# Reading a minibinder's interface with NrdH-redoxin

The only tryptophan in this NrdH-redoxin from Actinomycetes sits on a loop just past the end of a strand, with a phenylalanine beside it and charged side chains nearby. That was the site for a 93-residue minibinder and its mutants. All structures and binding effects described here were predicted by computation, and none was measured in a laboratory.

Target sequence: MDPSQEQSAVSPGGAGDRGVLVEVLTKPGCHLCEEALAVTAEACAEFALEPVEVDLSADPEALARHAEEIPVLRIDGRVRDFWRFDPIRLRRMLREATAR

Starting binder sequence: NKLKKKIKKAVKKVAKKEAKKFYKSKKVQRLATKALALILEDAASLDEALEYFQNQVVQIIEITRKKEKIKESFSPKETKKFAKRIFDAFLNQ

In silico complex, binder last:
Amino acid sequence: MDPSQEQSAVSPGGAGDRGVLVEVLTKPGCHLCEEALAVTAEACAEFALEPVEVDLSADPEALARHAEEIPVLRIDGRVRDFWRFDPIRLRRMLREATAR
Amino acid sequence: NKLKKKIKKAVKKVAKKEAKKFYKSKKVQRLATKALALILEDAASLDEALEYFQNQVVQIIEITRKKEKIKESFSPKETKKFAKRIFDAFLNQ
């Protein structure tokens, strides 16, 4: 009994994975962050995605690097926007990312 | 990096000729540099890059003025012209 059936059943991950990671980098006391999260969540919902909030208070070095540009929109590891996100461009980028 | 260095040079060159104090500020110059570097990596065309950059510089001025409680008036139209001068200065390097 080679458990290839069970190994197959365990091996195939990612079939239901959307394949697009959308992140919003935030900090405590950030006035623009609530709006940015809301705009991003609304756009992501149209594509069956949920954005991940990355609170930079846990990473002082990253917080210092991004301090004047928070909130930051990052899609698949690339910074794509900051402060008030352009909702039309955001939807276009999500459309392109999910059509792959 | 090399691209960001070229952009910073163009921003500084244009900003120091401006009459309005907040166009000259180091904060505005830093954020304008970041905005242009970001969109040049991502835009489908120079026209798209310019439009994004102009809109972002308007935001940079608006938010910076509000945070620093600067009463000096600004015009989005004049601020877009400031951004256009930066964009053109970068391209002419």

The binder presented helices 2 and 3 to the target. Its Leu31, Ile60 and Ile63 gathered around target Trp83, while its Ala35, Leu38 and Tyr52 met the preceding strand. Its Arg30 and Lys34 paired with target Glu68 and Glu69, and its Asp42 and Glu48 with target arginines.

Mutations are always in the binder, and every residue mentioned with a number of 65 or higher is the target's.

## p.Leu38Asn, p.Tyr52Leu and p.Ile63Arg

This mutant's predicted grip was looser than the starting design's. Binder Leu38 had lain along target Val79, Arg80 and Asp81, whereas Asn38 hydrogen-bonded to Glu69 in a shifted pose. Tyr52 had hydrogen-bonded to Asp81, but leucine, lacking the hydroxyl and the reach, only grazed Arg80 and Arg89. Arg63 stayed against Trp83. Losing hold of the strand was the likely cost.

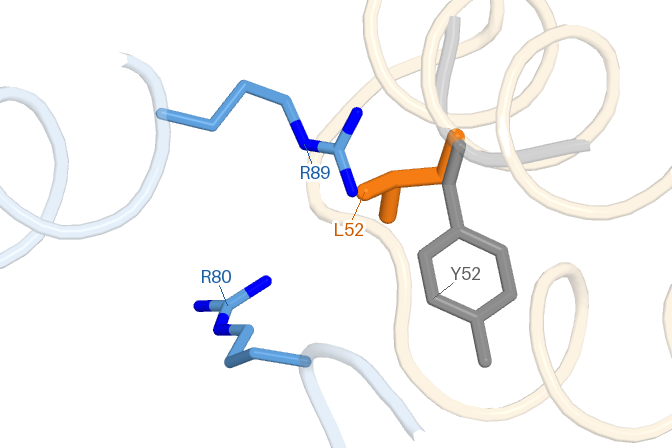
The p.Tyr52Leu site with target Arg80 and Arg89, the old binder laid onto the new pose; in close-ups the old side chain is gray, the new one orange and target residues blue. Here and below, any dashes link polar atoms that lie close in one sampled model; only those that persist from model to model count as bonds in the text.

## p.Ala19Phe, p.Leu31Asn and p.Ala37Leu

The computed outcome for target engagement was essentially no change, so the starting design was retained. Binder positions 19 and 37 made no lasting target contact before or after. Asn31 rested on target Trp83 as leucine had, suggesting some tolerance for a polar side chain of similar size.

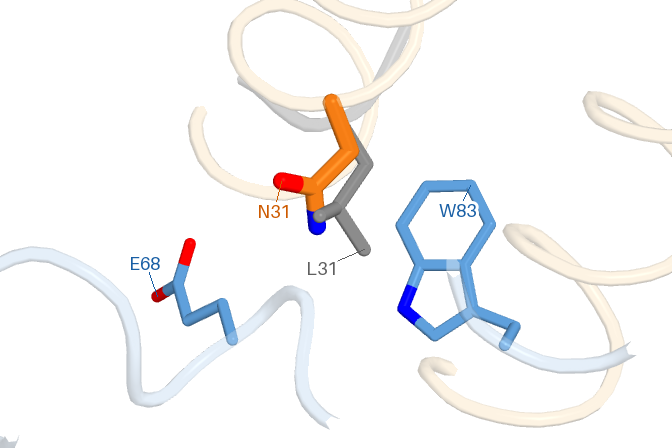
The p.Leu31Asn site with target Glu68 and Trp83.

## p.Leu38Asn and p.Ile63Arg

The binder carrying this pair underperformed the best design so far in predicted binding. Asn38 touched target Arg80 and made a backbone hydrogen bond with Arg89, but gave up leucine's packing on Val79 and Asp81. Arg63 kept the Trp83 contact and added target Leu32. Binder Tyr52, though unchanged, lost its hydrogen bond to Asp81, again pointing to a poorer fit along the strand.

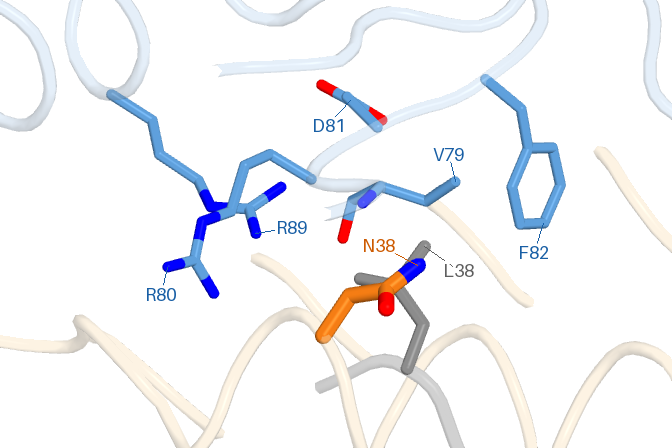
The p.Leu38Asn site with target Val79 through Phe82 and Arg89.

## p.Asp42Gln and p.Tyr52Glu

With these mutations, modelled binding appeared diminished. Binder Asp42 had formed salt bridges with target Arg80 and Arg89, while neutral Gln42 leaned on Met93 instead. Glu52 paired with Arg92 but abandoned tyrosine's contacts with Asp81 and Arg89. Apparently an acid at 52 could not make up for what both positions surrendered.

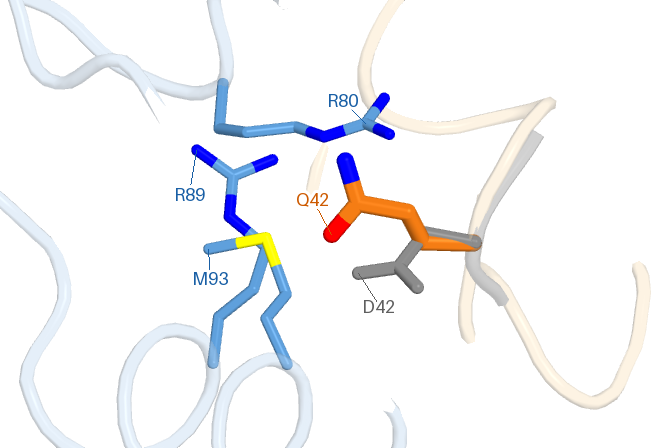
The p.Asp42Gln site with target Arg80, Arg89 and Met93, the old binder laid onto the new pose.

## p.Glu41Gln and p.Ile60Phe

Introduced together, these were a setback for predicted binding. Binder residue 41 only brushed target Arg78 in either form. Phe60 sat on Trp83 as isoleucine had, but binder Ile63 lost that ring and Leu38 came away from Arg80 and Asp81. The bulkier aromatic may have disturbed the surrounding packing.

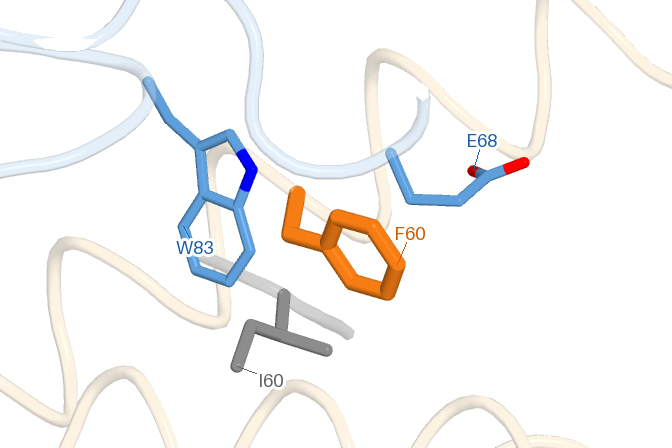
The p.Ile60Phe site with target Glu68 and Trp83.

## p.Leu31Phe, p.Glu41Leu and p.Asp42Asn

This mutant's expected grip was far looser, and it could not be placed reliably on the target. I can therefore only reason from the old contacts. Asn42 lacked the charge that had engaged target Arg80 and Arg89, Leu41 removed an acid near Arg78, and Phe31 added bulk beside Trp83.

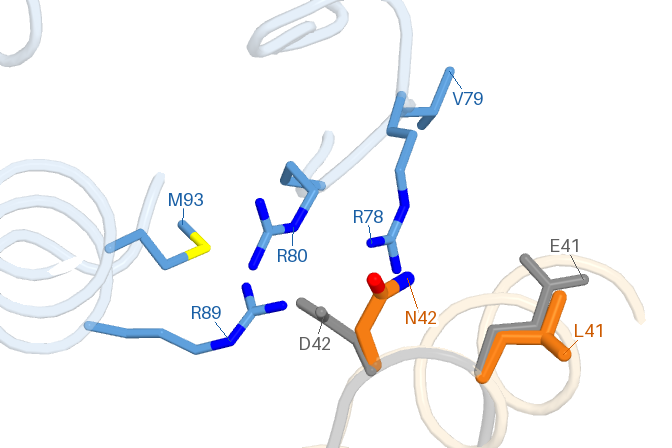
The p.Asp42Asn and p.Glu41Leu sites with target Arg78, Arg80, Arg89 and Met93, the mutant laid onto the earlier pose.

## p.Lys34Gly and p.Glu62His

The outcome for predicted engagement was a large loss, with no dependable binding arrangement. Binder Lys34 had packed against target Glu69 and formed a salt bridge with it, whereas Glu62 had no steady partner. Glycine removed the side chain making those contacts and may also have destabilized helix 2.

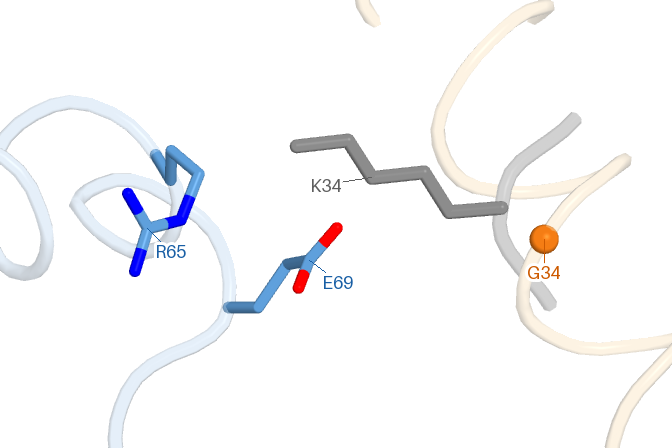
The p.Lys34Gly site with target Arg65 and Glu69.

## p.Arg30Glu, p.Glu48Asn and p.Gln56Gly

This mutant fell far below the best design so far in computed binding, and its placement was uncertain. Binder Arg30 had paired with target Glu68, Glu48 with Arg92, and Gln56 had hydrogen-bonded to the Phe82 backbone. Replacing them all, and putting an acid opposite an acidic loop, plausibly weakened both helices' hold.

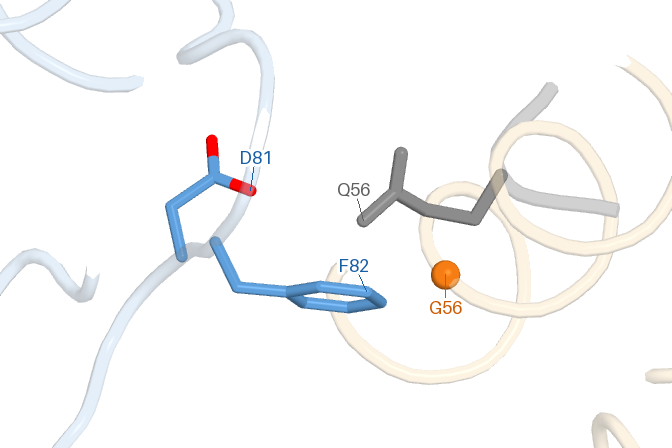
The p.Gln56Gly site with target Asp81 and Phe82.

## p.Leu31Ala, p.Leu38His and p.Asp42Asn

In the presence of these mutations, predicted binding was greatly diminished, and no trustworthy complex emerged. Ala31 offered target Trp83 less surface, His38 put a polar ring where leucine had covered the strand, and Asn42 had no charge for the arginines. Any of these could have contributed.

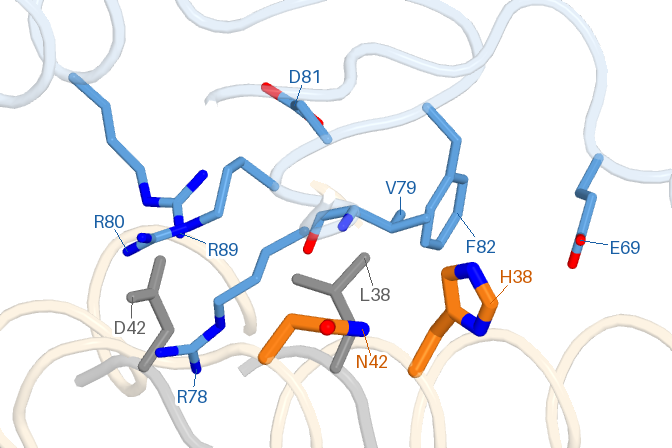
The p.Leu38His and p.Asp42Asn sites with target Glu69, Arg78 through Phe82, and Arg89.

## p.Leu38Gln and p.Asp42Leu

This pair was a severe setback for expected binding, leaving the binder's position unresolved. It reversed the polarity of successive helical turns: a polar amide replaced the leucine on target Val79, and a hydrocarbon replaced the acid serving Arg80 and Arg89. Both were probably mismatched to the surface opposite.

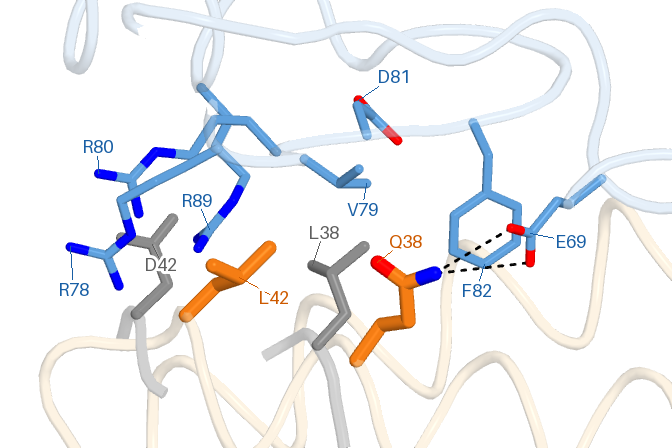
The p.Asp42Leu and p.Leu38Gln sites with target Glu69, Arg78 through Phe82, and Arg89.

## p.Tyr52Asp and p.Gln59Glu

The modelled grip was far looser than before. New salt bridges did form, from binder Asp52 to target Arg89 and Arg92 and from Glu59 to Arg84, which glutamine had only skimmed. But tyrosine's hydrogen bond to Asp81 vanished, the pose shifted, Leu38 lost part of the strand, and binder Glu48 approached the like-charged Glu96. The added ion pairs seemingly did not pay for the poorer fit.

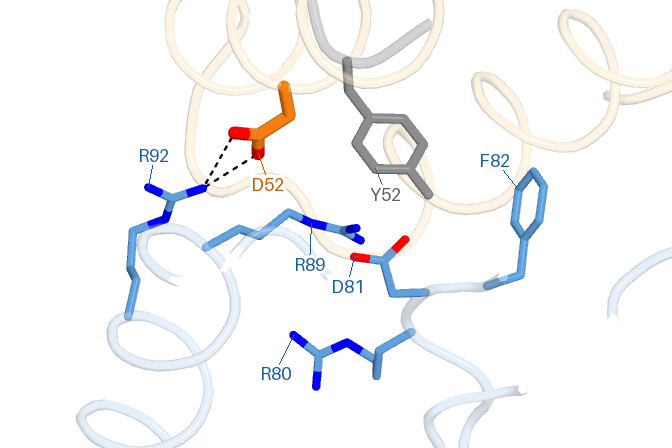
The p.Tyr52Asp site with target Arg80, Asp81, Phe82, Arg89 and Arg92.

## p.Leu38Trp, p.Tyr52Leu and p.Gln56Leu

The result for computed engagement was a loss. In a shifted pose, binder Trp38 spread over target His66, Glu69, Val72, Val79 and Phe82, while Leu52 lay on the strand and Leu56 on Phe82 and Trp83. Neither leucine could supply the former hydrogen bonds to Asp81 and the Phe82 backbone, which may have outweighed the new hydrophobic packing.

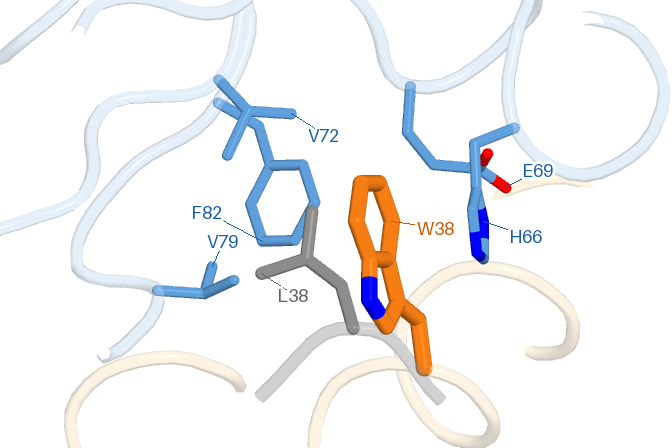
The p.Leu38Trp site with target His66, Glu69, Val72, Val79 and Phe82, the old binder laid onto the new pose.

## p.Lys34Leu and p.Ala44Pro

This mutant outperformed the best design so far in predicted binding, and both mutations were carried forward. Binder Leu34 gave up the salt bridge to target Glu69 but still packed there, and now reached Phe82, as did Leu38. In the binder's loop, Pro44 settled against Arg92 where alanine had made no lasting contact, and Asp42 gained a salt bridge to that arginine. Better burial of Phe82 and a stiffer loop are both plausible causes, and neither mutation was tried alone.

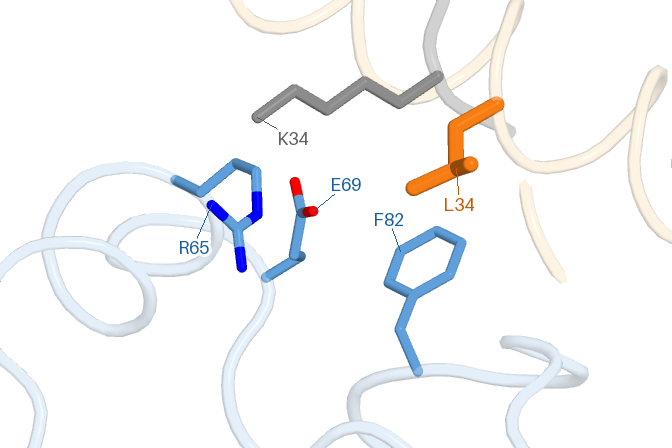
The p.Lys34Leu site with target Arg65, Glu69 and Phe82.

## p.Ala35Leu and p.Ala43Val

With these added to the new best design, modelled binding was greatly diminished, and no convincing pose remained. Binder Ala35 had sat directly against target Phe82, so leucine may have been too large for the space. Ala43 had scarcely reached Arg92, though a branched valine could have strained the loop.

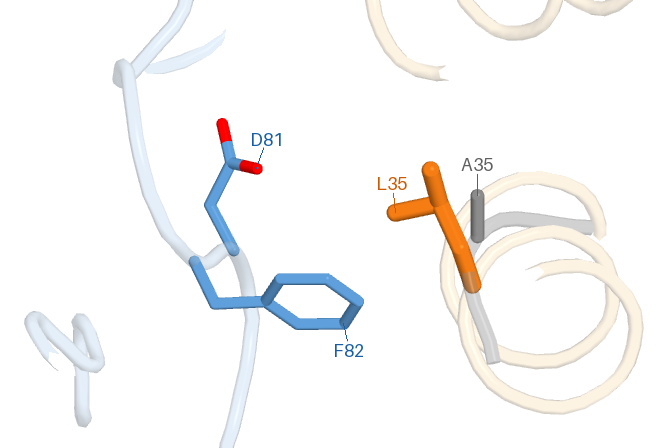
The p.Ala35Leu site with target Asp81 and Phe82.

## p.Asp47Lys, p.Gln56Lys and p.Gln59Glu

Together these were an improvement for predicted binding, and all were kept. In the parent design, binder Gln56 only grazed the target. Lys56 formed a salt bridge with Asp81, packed on Phe82 and hydrogen-bonded to the backbone of Phe82 and Arg84, a setting well suited to an ammonium group. Glu59 retained glutamine's packing on Arg84, adding a hydrogen bond to its backbone and contact with Trp83. Residue 47 stayed clear of the interface. The contacts point to 56 and 59, without separating their shares.

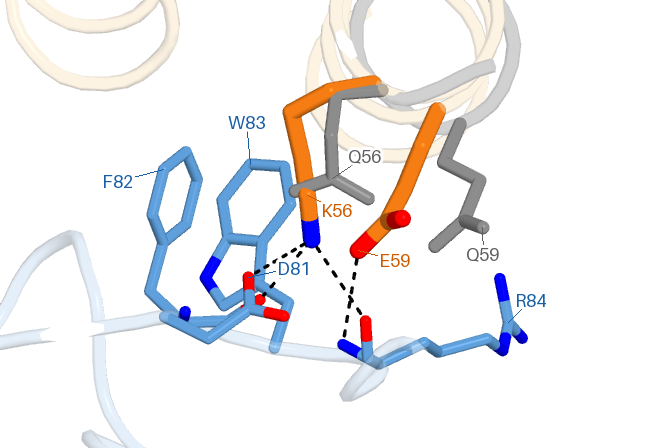
The p.Gln56Lys and p.Gln59Glu sites with target Asp81 through Arg84.

## p.Lys27Glu and p.Ile60Met

This mutant's computed grip was far looser than that of the best design so far. Binder Lys27 had rested on target Glu68, and Glu27 put a like charge beside it. Met60 kept isoleucine's contact with Trp83 but missed Phe82. Repulsion and thinner packing may both have counted.

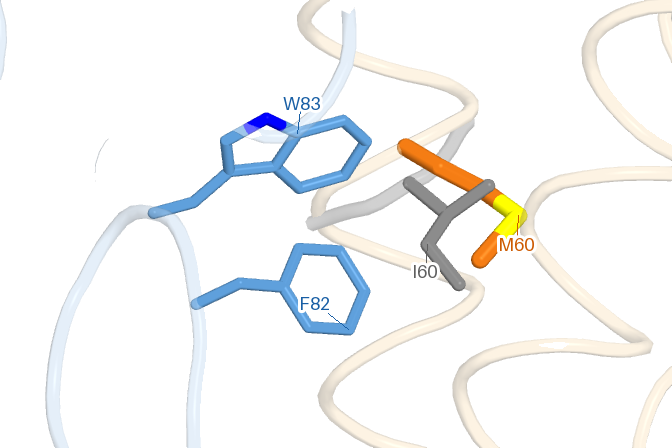
The p.Ile60Met site with target Phe82 and Trp83.

## p.Lys27Gln, p.Arg30Glu and p.Ile39Trp

The outcome for expected engagement was a large loss. Binder Gln27 still reached target Glu68, by a hydrogen bond, but Glu30 lost arginine's packing on Glu68 and its salt bridge with Glu69. Trp39 kept the Arg89 contact and extended onto Asp81, where binder Tyr52 lost its packing. I suspect both the charge reversal and crowding by the indole.

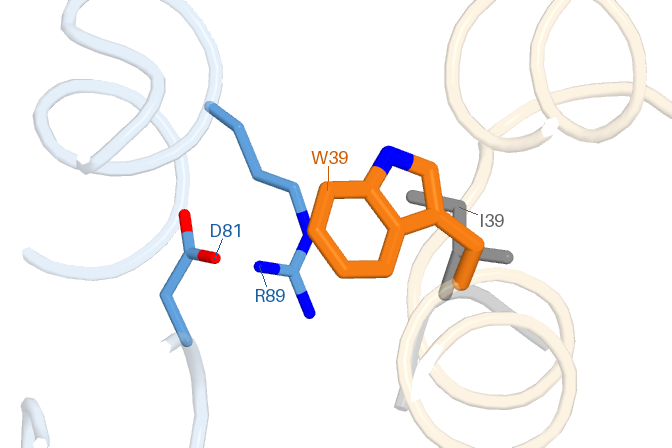
The p.Ile39Trp site with target Asp81 and Arg89.

## p.Lys27Thr and p.Lys56Arg

The binder carrying these underperformed the best design so far in predicted binding. Thr27 stayed on target Glu68 and hydrogen-bonded to it. Arg56 preserved the contacts with Asp81 and Phe82 but lost the hydrogen bond to the Arg84 backbone. Binder Glu59 traded its packing and backbone bond at Arg84 for a salt bridge, and Tyr52 no longer packed on Asp81. The broader guanidinium may have fitted less well, although the charge lost at 27 could also have mattered.

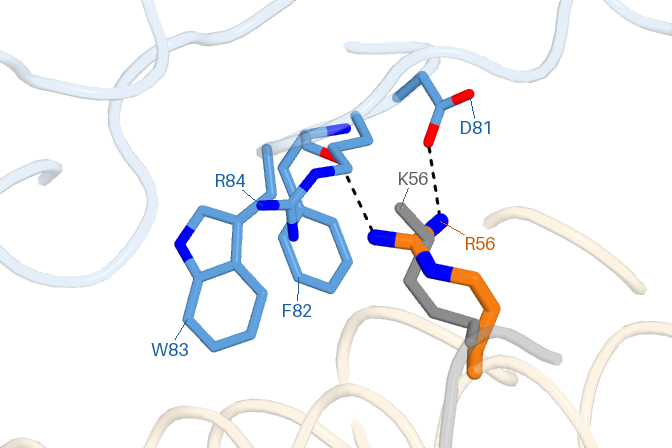
The p.Lys56Arg site with target Asp81 through Arg84.

## The overall best design and what the target wants

The best design combined p.Lys34Leu, p.Ala44Pro, p.Asp47Lys, p.Gln56Lys and p.Gln59Glu. It was predicted to bind far better than the start, with a confidently modelled interface.

Final binder sequence: NKLKKKIKKAVKKVAKKEAKKFYKSKKVQRLATLALALILEDAPSLKEALEYFQNKVVEIIEITRKKEKIKESFSPKETKKFAKRIFDAFLNQ

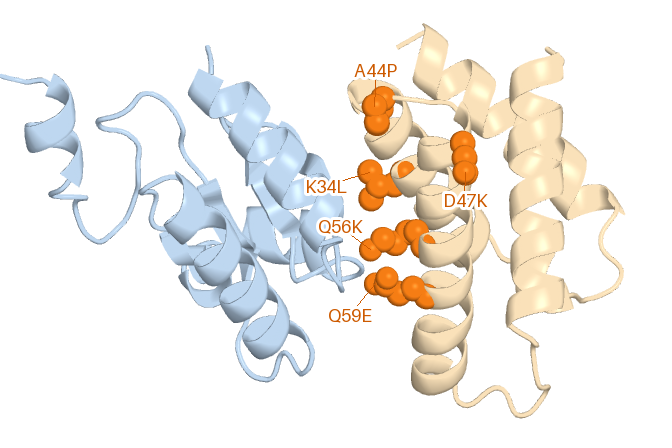
The whole final complex, with the target pale blue, the binder pale orange and side chains that differ from the start as orange spheres.

Since mutations always came in groups, preferences at single positions are inferences. The predictions favor aliphatic cover for target Phe82 and Trp83 from binder Leu31, Leu34, Ile60 and Ile63, with a small Ala35 and with Leu38 along the strand. Position 31 also tolerated asparagine. Beside this core they favor hydrogen-bond donors: Tyr52 for target Asp81, and Lys56 for Asp81 and the nearby backbone, with Glu59 lying against Trp83 and Arg84.

On the flanks they favor complementary charge, with binder Lys27 and Arg30 facing target Glu68 and Glu69, and Glu41 and Asp42 facing the cluster of Arg78, Arg80, Arg89 and Arg92. Binder Ile39 and Pro44 add packing against Arg89 and Arg92.

They argue against acids at 27 or 30, glycine at 34, polar residues at 38, a neutral residue at 42, replacement of Tyr52, and extra bulk at 35, 38, 39 or 60. New salt bridges did not rescue mutants that lost their fit along the target's strand.